Biochemist: The target is Trafficking protein particle complex subunit 6B from Protostomia, possibly just one domain of it.

Target sequence: MVILFCRSYTKDHSRFVTELDVVKYVCTEFWSSVFHKQVDTLKTNYQDMYVLFVSDFCLLERLSRGTQYLPEATKYLSFPTGLLRGALHSLGLSCSVSVDCEKLPSCKFIVKVHRTV

Starting binder: QSELKKALKKINKLFEKFQDILEKLIKSKNPEEKAKLRKQLEEISKEMEKDAEKVGEALAKAAA

Modelled complex:
């Protein structure tokens, strides 16, 4: 798995490191156990956002032979996003998850962390 | 850890079934068949969400 850092900040660094460890576990151990491969790239802004890049996502890969089917299939990606949010939430991360599939069958799962003061 | 692996294997099996049913749903031209398949996808999704919560709970126990 490749981890790319978009920006380096020193504020609240220790809390970010703990949070990053949770996300890394989900990207490696959890993802590979469910989908048979790790997340390809993890990007973060070092604040409240993580982007999980998945090439040839297995759900979409099976449908890619008929490109007319792929836009309809994206309606059902709410399930993988719910699974990802549930796993992260159970590990202590309050977040929302969305998906962007502009280059099917590749997907980006966007995790927005919600913190309160 | 044995319960963690069992839950993950179940989620994986359910996701494979989800993929099979989704492919049939999208390729189907029969509205009644599509409605039946959508219901099956909803049931599988709910079961997988429950199993994902179990995974998180098992990991939390192991960390404690």
């Amino acid at each position: 798995m490749v981890i790319l850092f978009c920006r380096s900040y020193t504020k609240d660094h220790s809390r970010f490191v703990t949070e990053l460890d949770v996300v890394k576990y989900v990207c490696t151990e959890f993802w590979s156990s469910v989908f048979h491969k790790q997340v390809d790239t993890l990007k973060t802004n070092y604040q409240d956002m993580y982007v999980l890049f998945v090439s040839d996502f297995c759900l979409l890969e099976r449908l890619s032979r008929g490109t007319q089917y792929l836009p309809e299939a994206t309606k059902y990606l709410s399930f993988p996003t719910g699974l990802l949010r549930g796993a992260l939430h159970s590990l202590g991360l309050s977040c929302s998850v969305s998906v962007d599939c502009e280059k099917l069958p590749s997907c980006k799962f966007i995790v927005k962390v919600h913190r309160t003061v | 850890q044995s319960e963690l692996k069992k839950a993950l294997k179940k989620i994986n099996k359910l996701f494979e079934k989800f993929q099979d049913i989704l492919e049939k749903l999208i390729k189907s031209k029969n509205p009644e068949e599509k409605a039946k398949l959508r219901k099956q996808l909803e049931e599988i999704s709910k079961e997988m969400e429950k199993d994902a919560e179990k995974v998180g709970e098992a990991l939390a126990k192991a960390a404690a």

Structural biologist: All structures and binding effects here are computed, not measured.

Biochemist: The binder's Glu23, in its first helix, forms a salt bridge with the target's Arg62 and touches Leu63. Would it bind better or worse after Glu23Gln?

Structural biologist: Worse, the prediction says, with no reliable pose. Glutamine keeps the shape but loses the charge, so the salt bridge probably matters.

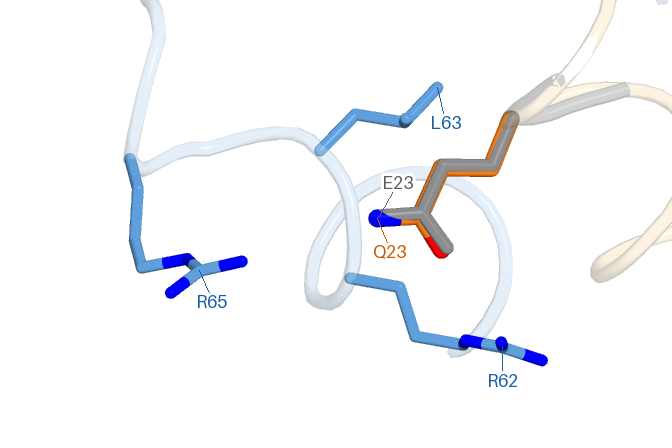
Glu23Gln overlaid on the earlier pose near Arg62, Leu63 and Arg65, with the old side chain gray, the new one orange and target residues blue. In every panel, a dashed line is a polar contact in that particular model; the description keeps to bonds found in a majority of the models.

Biochemist: Ile26 rests against the target's Tyr69, Glu72 and Ala73, while Ala63, in the binder's tail, has no lasting contact. How does Ile26Leu + Ala63Gln alter recognition?

Structural biologist: Predicted recognition improves, making this the baseline. Leu26 keeps those neighbours and also reaches the target's Leu63. Gln63 stays unengaged, so leucine's fit is the likelier cause, though neither edit is isolated.

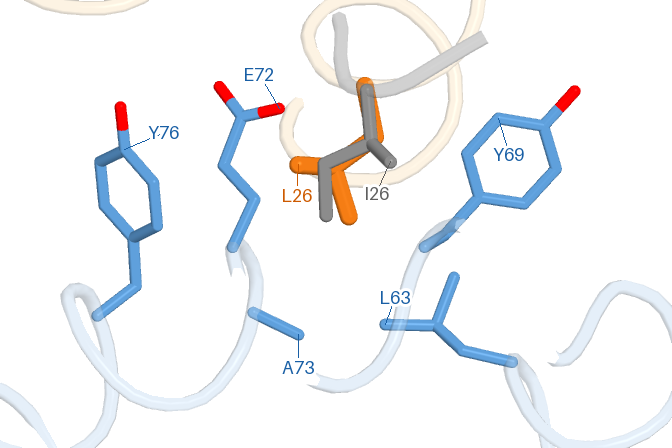
Ile26Leu with target Leu63, Tyr69, Glu72, Ala73 and Tyr76.

Biochemist: Ile11 touches the target's Val34 and Leu83. In the binder's second helix, Glu42 meets target Phe79, and Ala52 meets Ala87 and Ser90. Is Ile11Trp + Glu42Gln + Ala52Asn a weaker or stronger partner?

Structural biologist: Weaker, as modelled. Trp11 adds the target's Phe35, but Gln42 disengages, Asn52 moves to Leu83 and the pose shifts. Extra bulk at 11 and 52 may displace the helices.

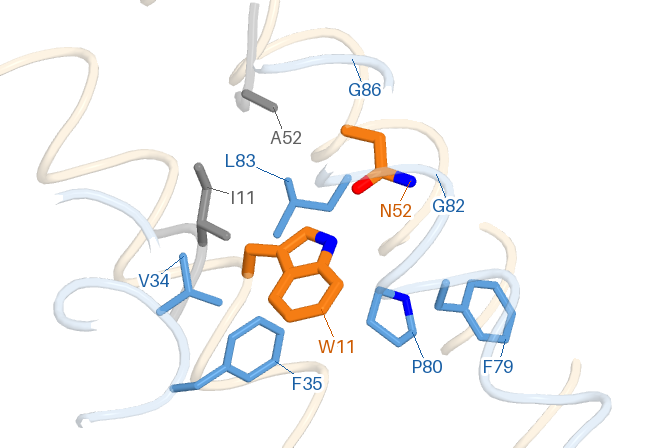
Ile11Trp and Ala52Asn with target Val34, Phe35, Phe79, Gly82 and Leu83.

Biochemist: Leu25 lies on the target's Tyr76, Lys27 on Tyr69, and Glu49 grazes Gly82 and Leu83. Better or worse after Leu25Met + Lys27Leu + Glu49Leu?

Structural biologist: Worse, by prediction. Met25 and Leu27 keep the same partners and Leu49 settles closer, but the binder's Ile11 and Phe15 lose hydrophobic contacts. No single edit can be blamed.

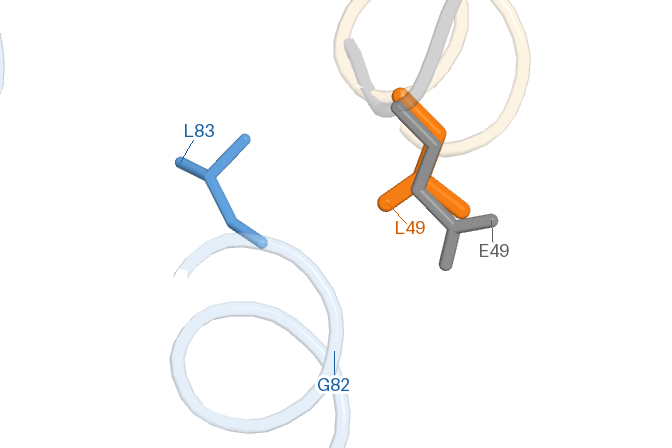
Glu49Leu with target Gly82 and Leu83.

Biochemist: Asn12 hydrogen-bonds to the target's His36 and Val34 backbone. What does Asn12His do to recognition?

Structural biologist: Computed recognition worsens, and the pose is uncertain. A ring probably cannot reproduce the small amide's hydrogen-bond geometry.

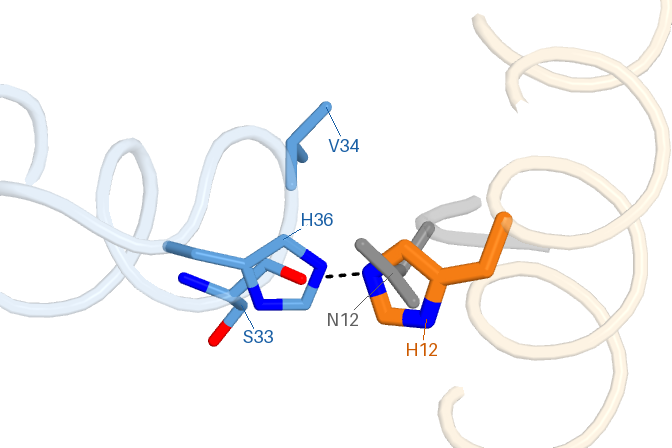
Asn12His with target Ser33, Val34 and His36.

Biochemist: Phe18 sits against the target's Leu59 and Phe79, Glu23 pairs with Arg62, and Leu25 touches Tyr76. Is Phe18Trp + Glu23Ile + Leu25Ile weaker or stronger?

Structural biologist: Much weaker, it appears from the model, which finds no convincing placement. Losing the acid at 23 again is suspect, although tryptophan could also crowd the interface.

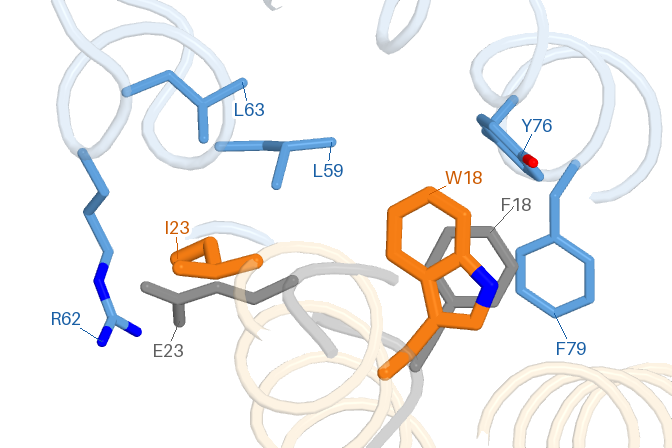
Phe18Trp and Glu23Ile with target Leu59, Arg62, Leu63, Tyr76 and Phe79.

Biochemist: Glu23 pairs with the target's Arg62, Arg38 hydrogen-bonds to Tyr76, and Ala60 makes no stable contact. Would Glu23Asp + Arg38Glu + Ala60Lys bind better or worse?

Structural biologist: Better, in the prediction, and it becomes the baseline. The pose shifts, with Asp23 retaining its salt bridge. Glu38 keeps Tyr76 and pairs with the target's Lys75, while Lys60 reaches Leu91 and the Ser90 backbone. Any of these could help.

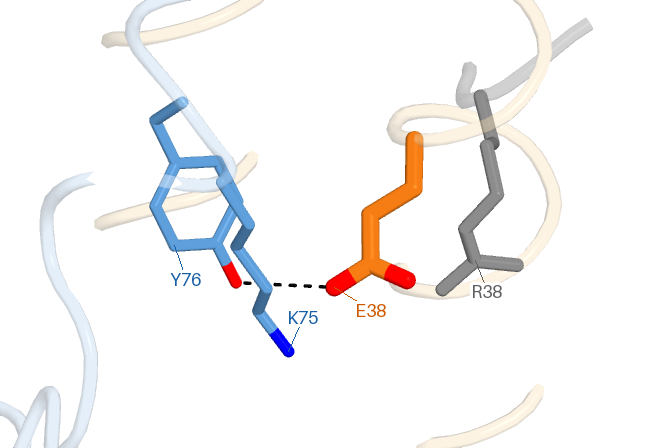
Arg38Glu with target Lys75 and Tyr76.

Biochemist: Ile11 now nestles among the target's Phe30, Val34, Phe79 and Leu83. How does Ile11Tyr affect recognition?

Structural biologist: Predicted recognition worsens sharply, leaving no trustworthy pose. The ring is probably too large for that hydrophobic pocket.

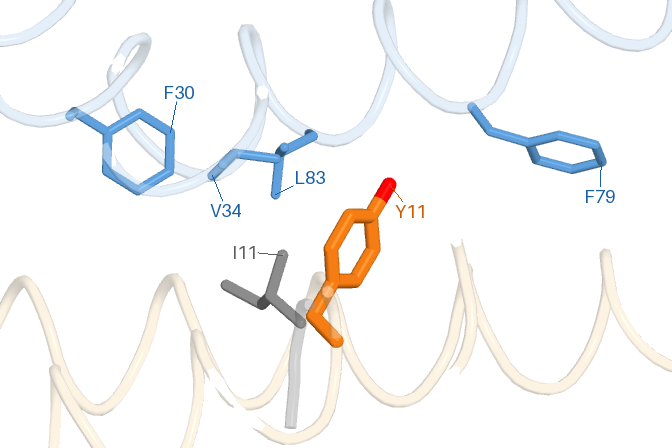
Ile11Tyr with target Phe30, Val34, Phe79 and Leu83.

Biochemist: And Ile11Leu, in the same pocket: weaker or stronger?

Structural biologist: Far weaker, computationally. Leucine loses the target's Phe30, and the binder's Leu14 and Ile44 leave Phe79. Isoleucine's particular shape seems to count, beyond being hydrophobic.

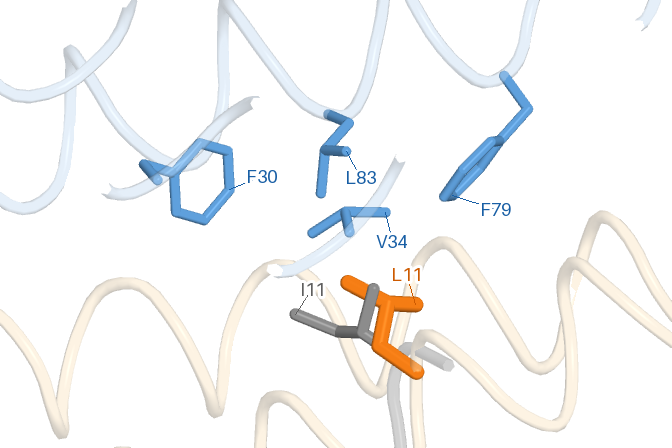
Ile11Leu with target Phe30, Val34, Phe79 and Leu83.

Biochemist: Glu38 pairs with the target's Lys75 and hydrogen-bonds to Tyr76. Better or worse after Glu38Tyr?

Structural biologist: Better, as predicted, so Tyr38 joins the baseline. It lies against both residues and hydrogen-bonds to the Lys75 backbone. Its broad ring apparently more than repays the lost salt bridge.

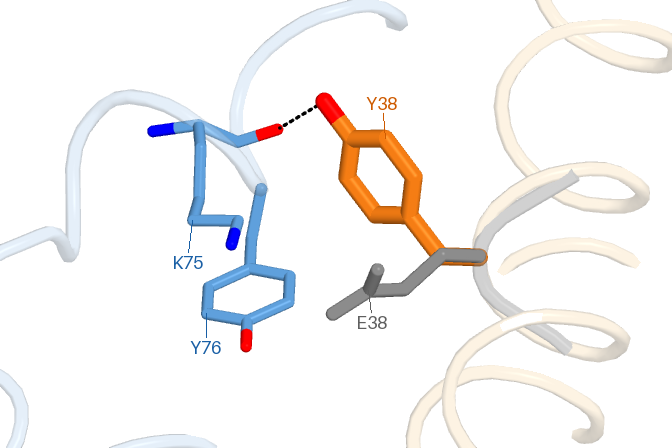
Glu38Tyr with target Lys75 and Tyr76.

Biochemist: Leu25 touches the target's Tyr76, and Met48 covers Phe79, Gly82 and Leu83. How does Leu25Asp + Met48Arg alter recognition?

Structural biologist: Modelled recognition deteriorates greatly. Asp25 hardly reaches Tyr76, while Arg48 keeps methionine's neighbours and hydrogen-bonds to the target's Ser78 and Phe79 backbone. Placing charges against hydrophobic surface may be costly at either position.

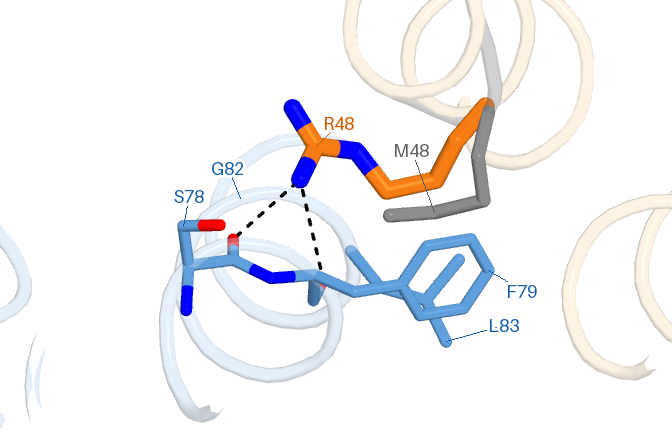
Met48Arg with target Ser78, Phe79, Gly82 and Leu83.

Biochemist: Leu14 touches the target's Phe79, and Glu49 lies along Gly82 and Gly86, pairing with Arg85. Is Leu14Ser + Glu49Arg a weaker or stronger partner?

Structural biologist: Apparently neither, in the model, so the baseline stays. Both positions disengage, but the pose shifts and the binder's Asn12 regains hydrogen bonds to the target's Val34 and His36, perhaps compensating.

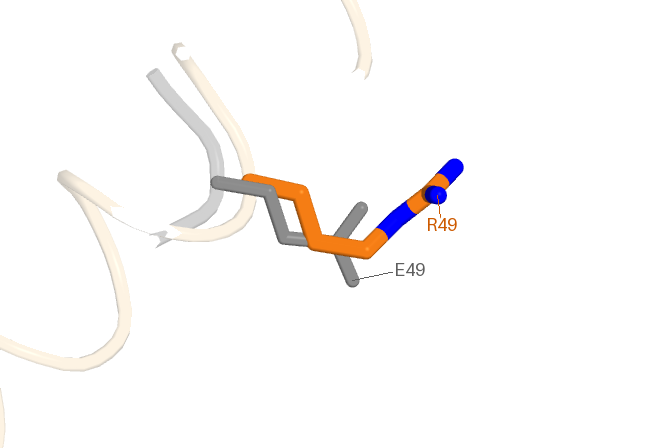
Glu49Arg with the old binder overlaid on the new pose, and no target residue near enough to draw.

Biochemist: Met48 still covers the target's Phe79, Gly82 and Leu83. Would binding be better or worse after Met48Gly?

Structural biologist: Far better, the prediction says, and this is the new baseline. Glycine only brushes the target, but the binder's Phe18 and Leu26 gain target Tyr76, and Leu8 gains Ser33. Glycine usually destabilises helices, yet removing bulk here may let the whole binder seat better.

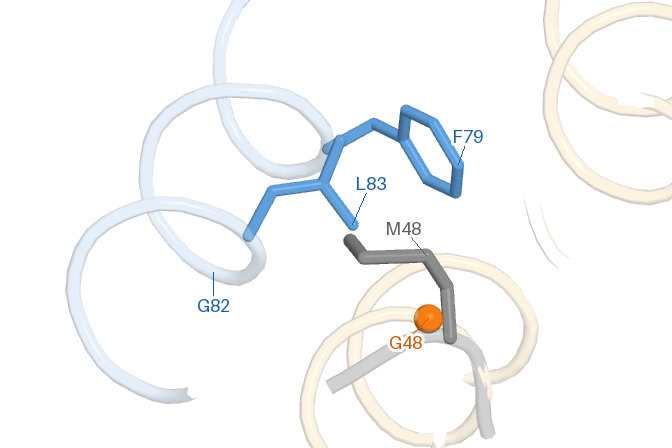
Met48Gly with target Phe79, Gly82 and Leu83.

Biochemist: Ser45 hydrogen-bonds to the target's Ser78 and Phe79 backbone, and Glu53 rests on Gly86 and Ser90. What does Ser45Ala + Glu53Val do to recognition?

Structural biologist: Predicted recognition is essentially unchanged, and neither edit is kept. Ala45 trades hydrogen bonds for packing, while Val53 keeps the same partners and the backbone hydrogen bond to Ser90. Neither polar side chain looks essential.

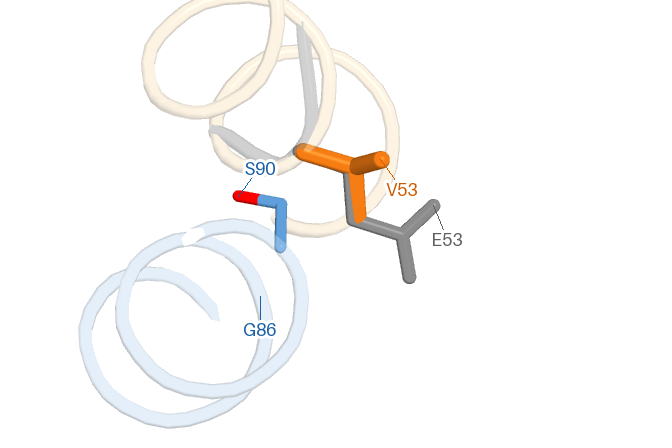
Glu53Val with target Gly86 and Ser90.

Biochemist: Leu14 touches the target's Phe79. Tyr38 lies against Lys75 and now hydrogen-bonds to Glu72 and Tyr76. Is Leu14Phe + Tyr38Phe weaker or stronger?

Structural biologist: Much weaker, as computed. Phe14 still meets Phe79, but Phe38 retains only packing with Tyr76. Crowding at 14 or the missing hydroxyl could be responsible.

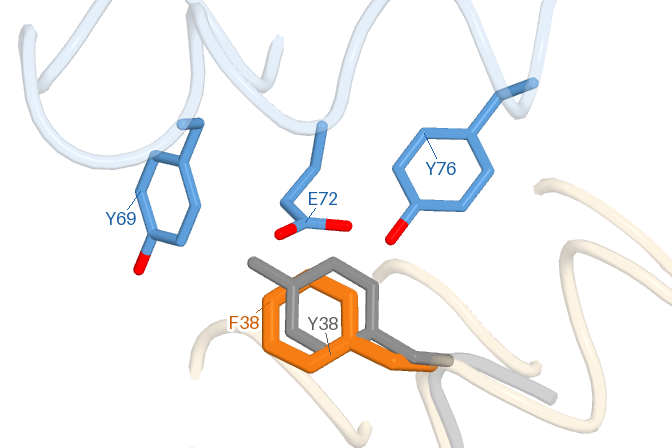
Tyr38Phe with target Tyr69, Glu72 and Tyr76, the old binder overlaid on the new pose.

Biochemist: Tyr38 has those same contacts, and Glu49 touches the target's Gly82 and pairs with Arg85. Better or worse after Tyr38Phe + Glu49Asp?

Structural biologist: Neither, it should be similar in the model, so the baseline holds. Phe38 lies against Lys75 and Tyr76, and Asp49 keeps the salt bridge. The hydroxyl seems dispensable, which points to Phe14 as the previous mutant's problem.

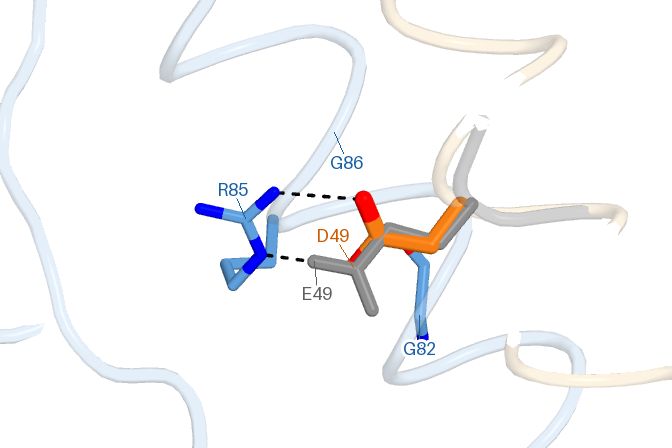
Glu49Asp with target Gly82, Arg85 and Gly86.

Biochemist: Leu25 still leans on the target's Tyr76. How does Leu25Thr alter recognition?

Structural biologist: Computed recognition stays about level, and leucine remains. Threonine scarcely reaches Tyr76, but the binder's Leu41 picks it up. Leucine's contact looks replaceable, casting more suspicion on Arg48 in Leu25Asp + Met48Arg.

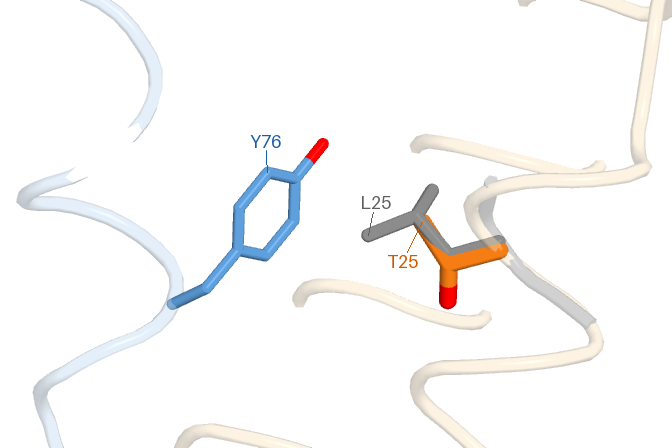
Leu25Thr with target Tyr76.

Biochemist: Ile11 fills the target's pocket at Phe30, Val34, Phe79 and Leu83, and Asp23 pairs with Arg62. Is Ile11Glu + Asp23Glu weaker or stronger?

Structural biologist: Weaker, the model suggests. Both keep their partners, though the binder's Gln19 loses its hydrogen bond to Arg62. Burying an acid at 11 is the likelier cost, but the longer Glu23 may contribute.

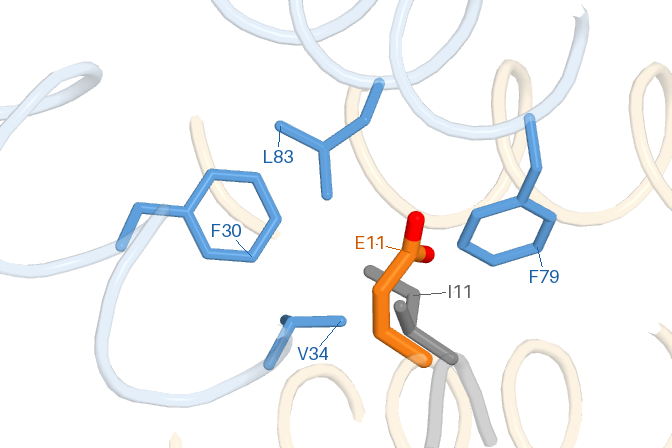
Ile11Glu with target Phe30, Val34, Phe79 and Leu83.

Biochemist: Gly56 just grazes the target's Ser90 and Leu91. Would binding be better or worse after Gly56Val?

Structural biologist: Far worse, by prediction. Valine packs against both and Ala87, but the binder's Leu8 and Ile11 lose target Phe30. The added side chain probably acts as a wedge.

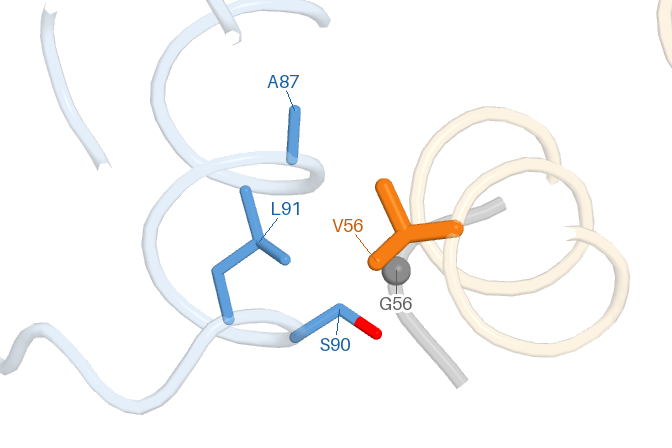
Gly56Val with target Ala87, Ser90 and Leu91.

Biochemist: Which design is best overall?

Structural biologist: The baseline carrying Glu23Asp + Ile26Leu + Arg38Tyr + Met48Gly + Ala60Lys + Ala63Gln. It is predicted to bind far better than the start, with a confidently modelled interface.

Its sequence: QSELKKALKKINKLFEKFQDILDKLLKSKNPEEKAKLYKQLEEISKEGEKDAEKVGEALKKAQA

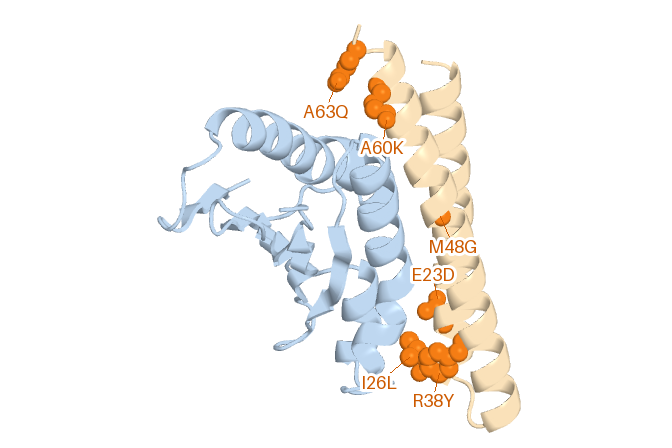
The whole final complex, target pale blue and binder pale orange, with side chains that differ from the start as orange spheres.

Biochemist: What does this target want from a binder?

Structural biologist: The predictions favor a closely fitted hydrophobic face on the binder's first helix. Ile11 fills the pocket between target Phe30, Val34, Phe79 and Leu83, Phe15 and Phe18 cover Leu59 and Phe79, and Leu26 reaches Leu63 and Tyr76. Alongside, they favor asparagine at 12 for hydrogen bonding to the target's backbone, and an acid at 23 facing Arg62.

On the second helix, they favor an aromatic ring at 38 against the target's Lys75 and Tyr76, and glycine at 48 and 56, where the target's helix runs close. Binder positions 25, 45, 49 and 53 appear more forgiving, though mostly judged from combined edits. Avoid replacing Ile11, even with leucine, removing the charge at 23, or adding bulk at 48, 56 and probably 14, since local contacts can come at the expense of the overall fit.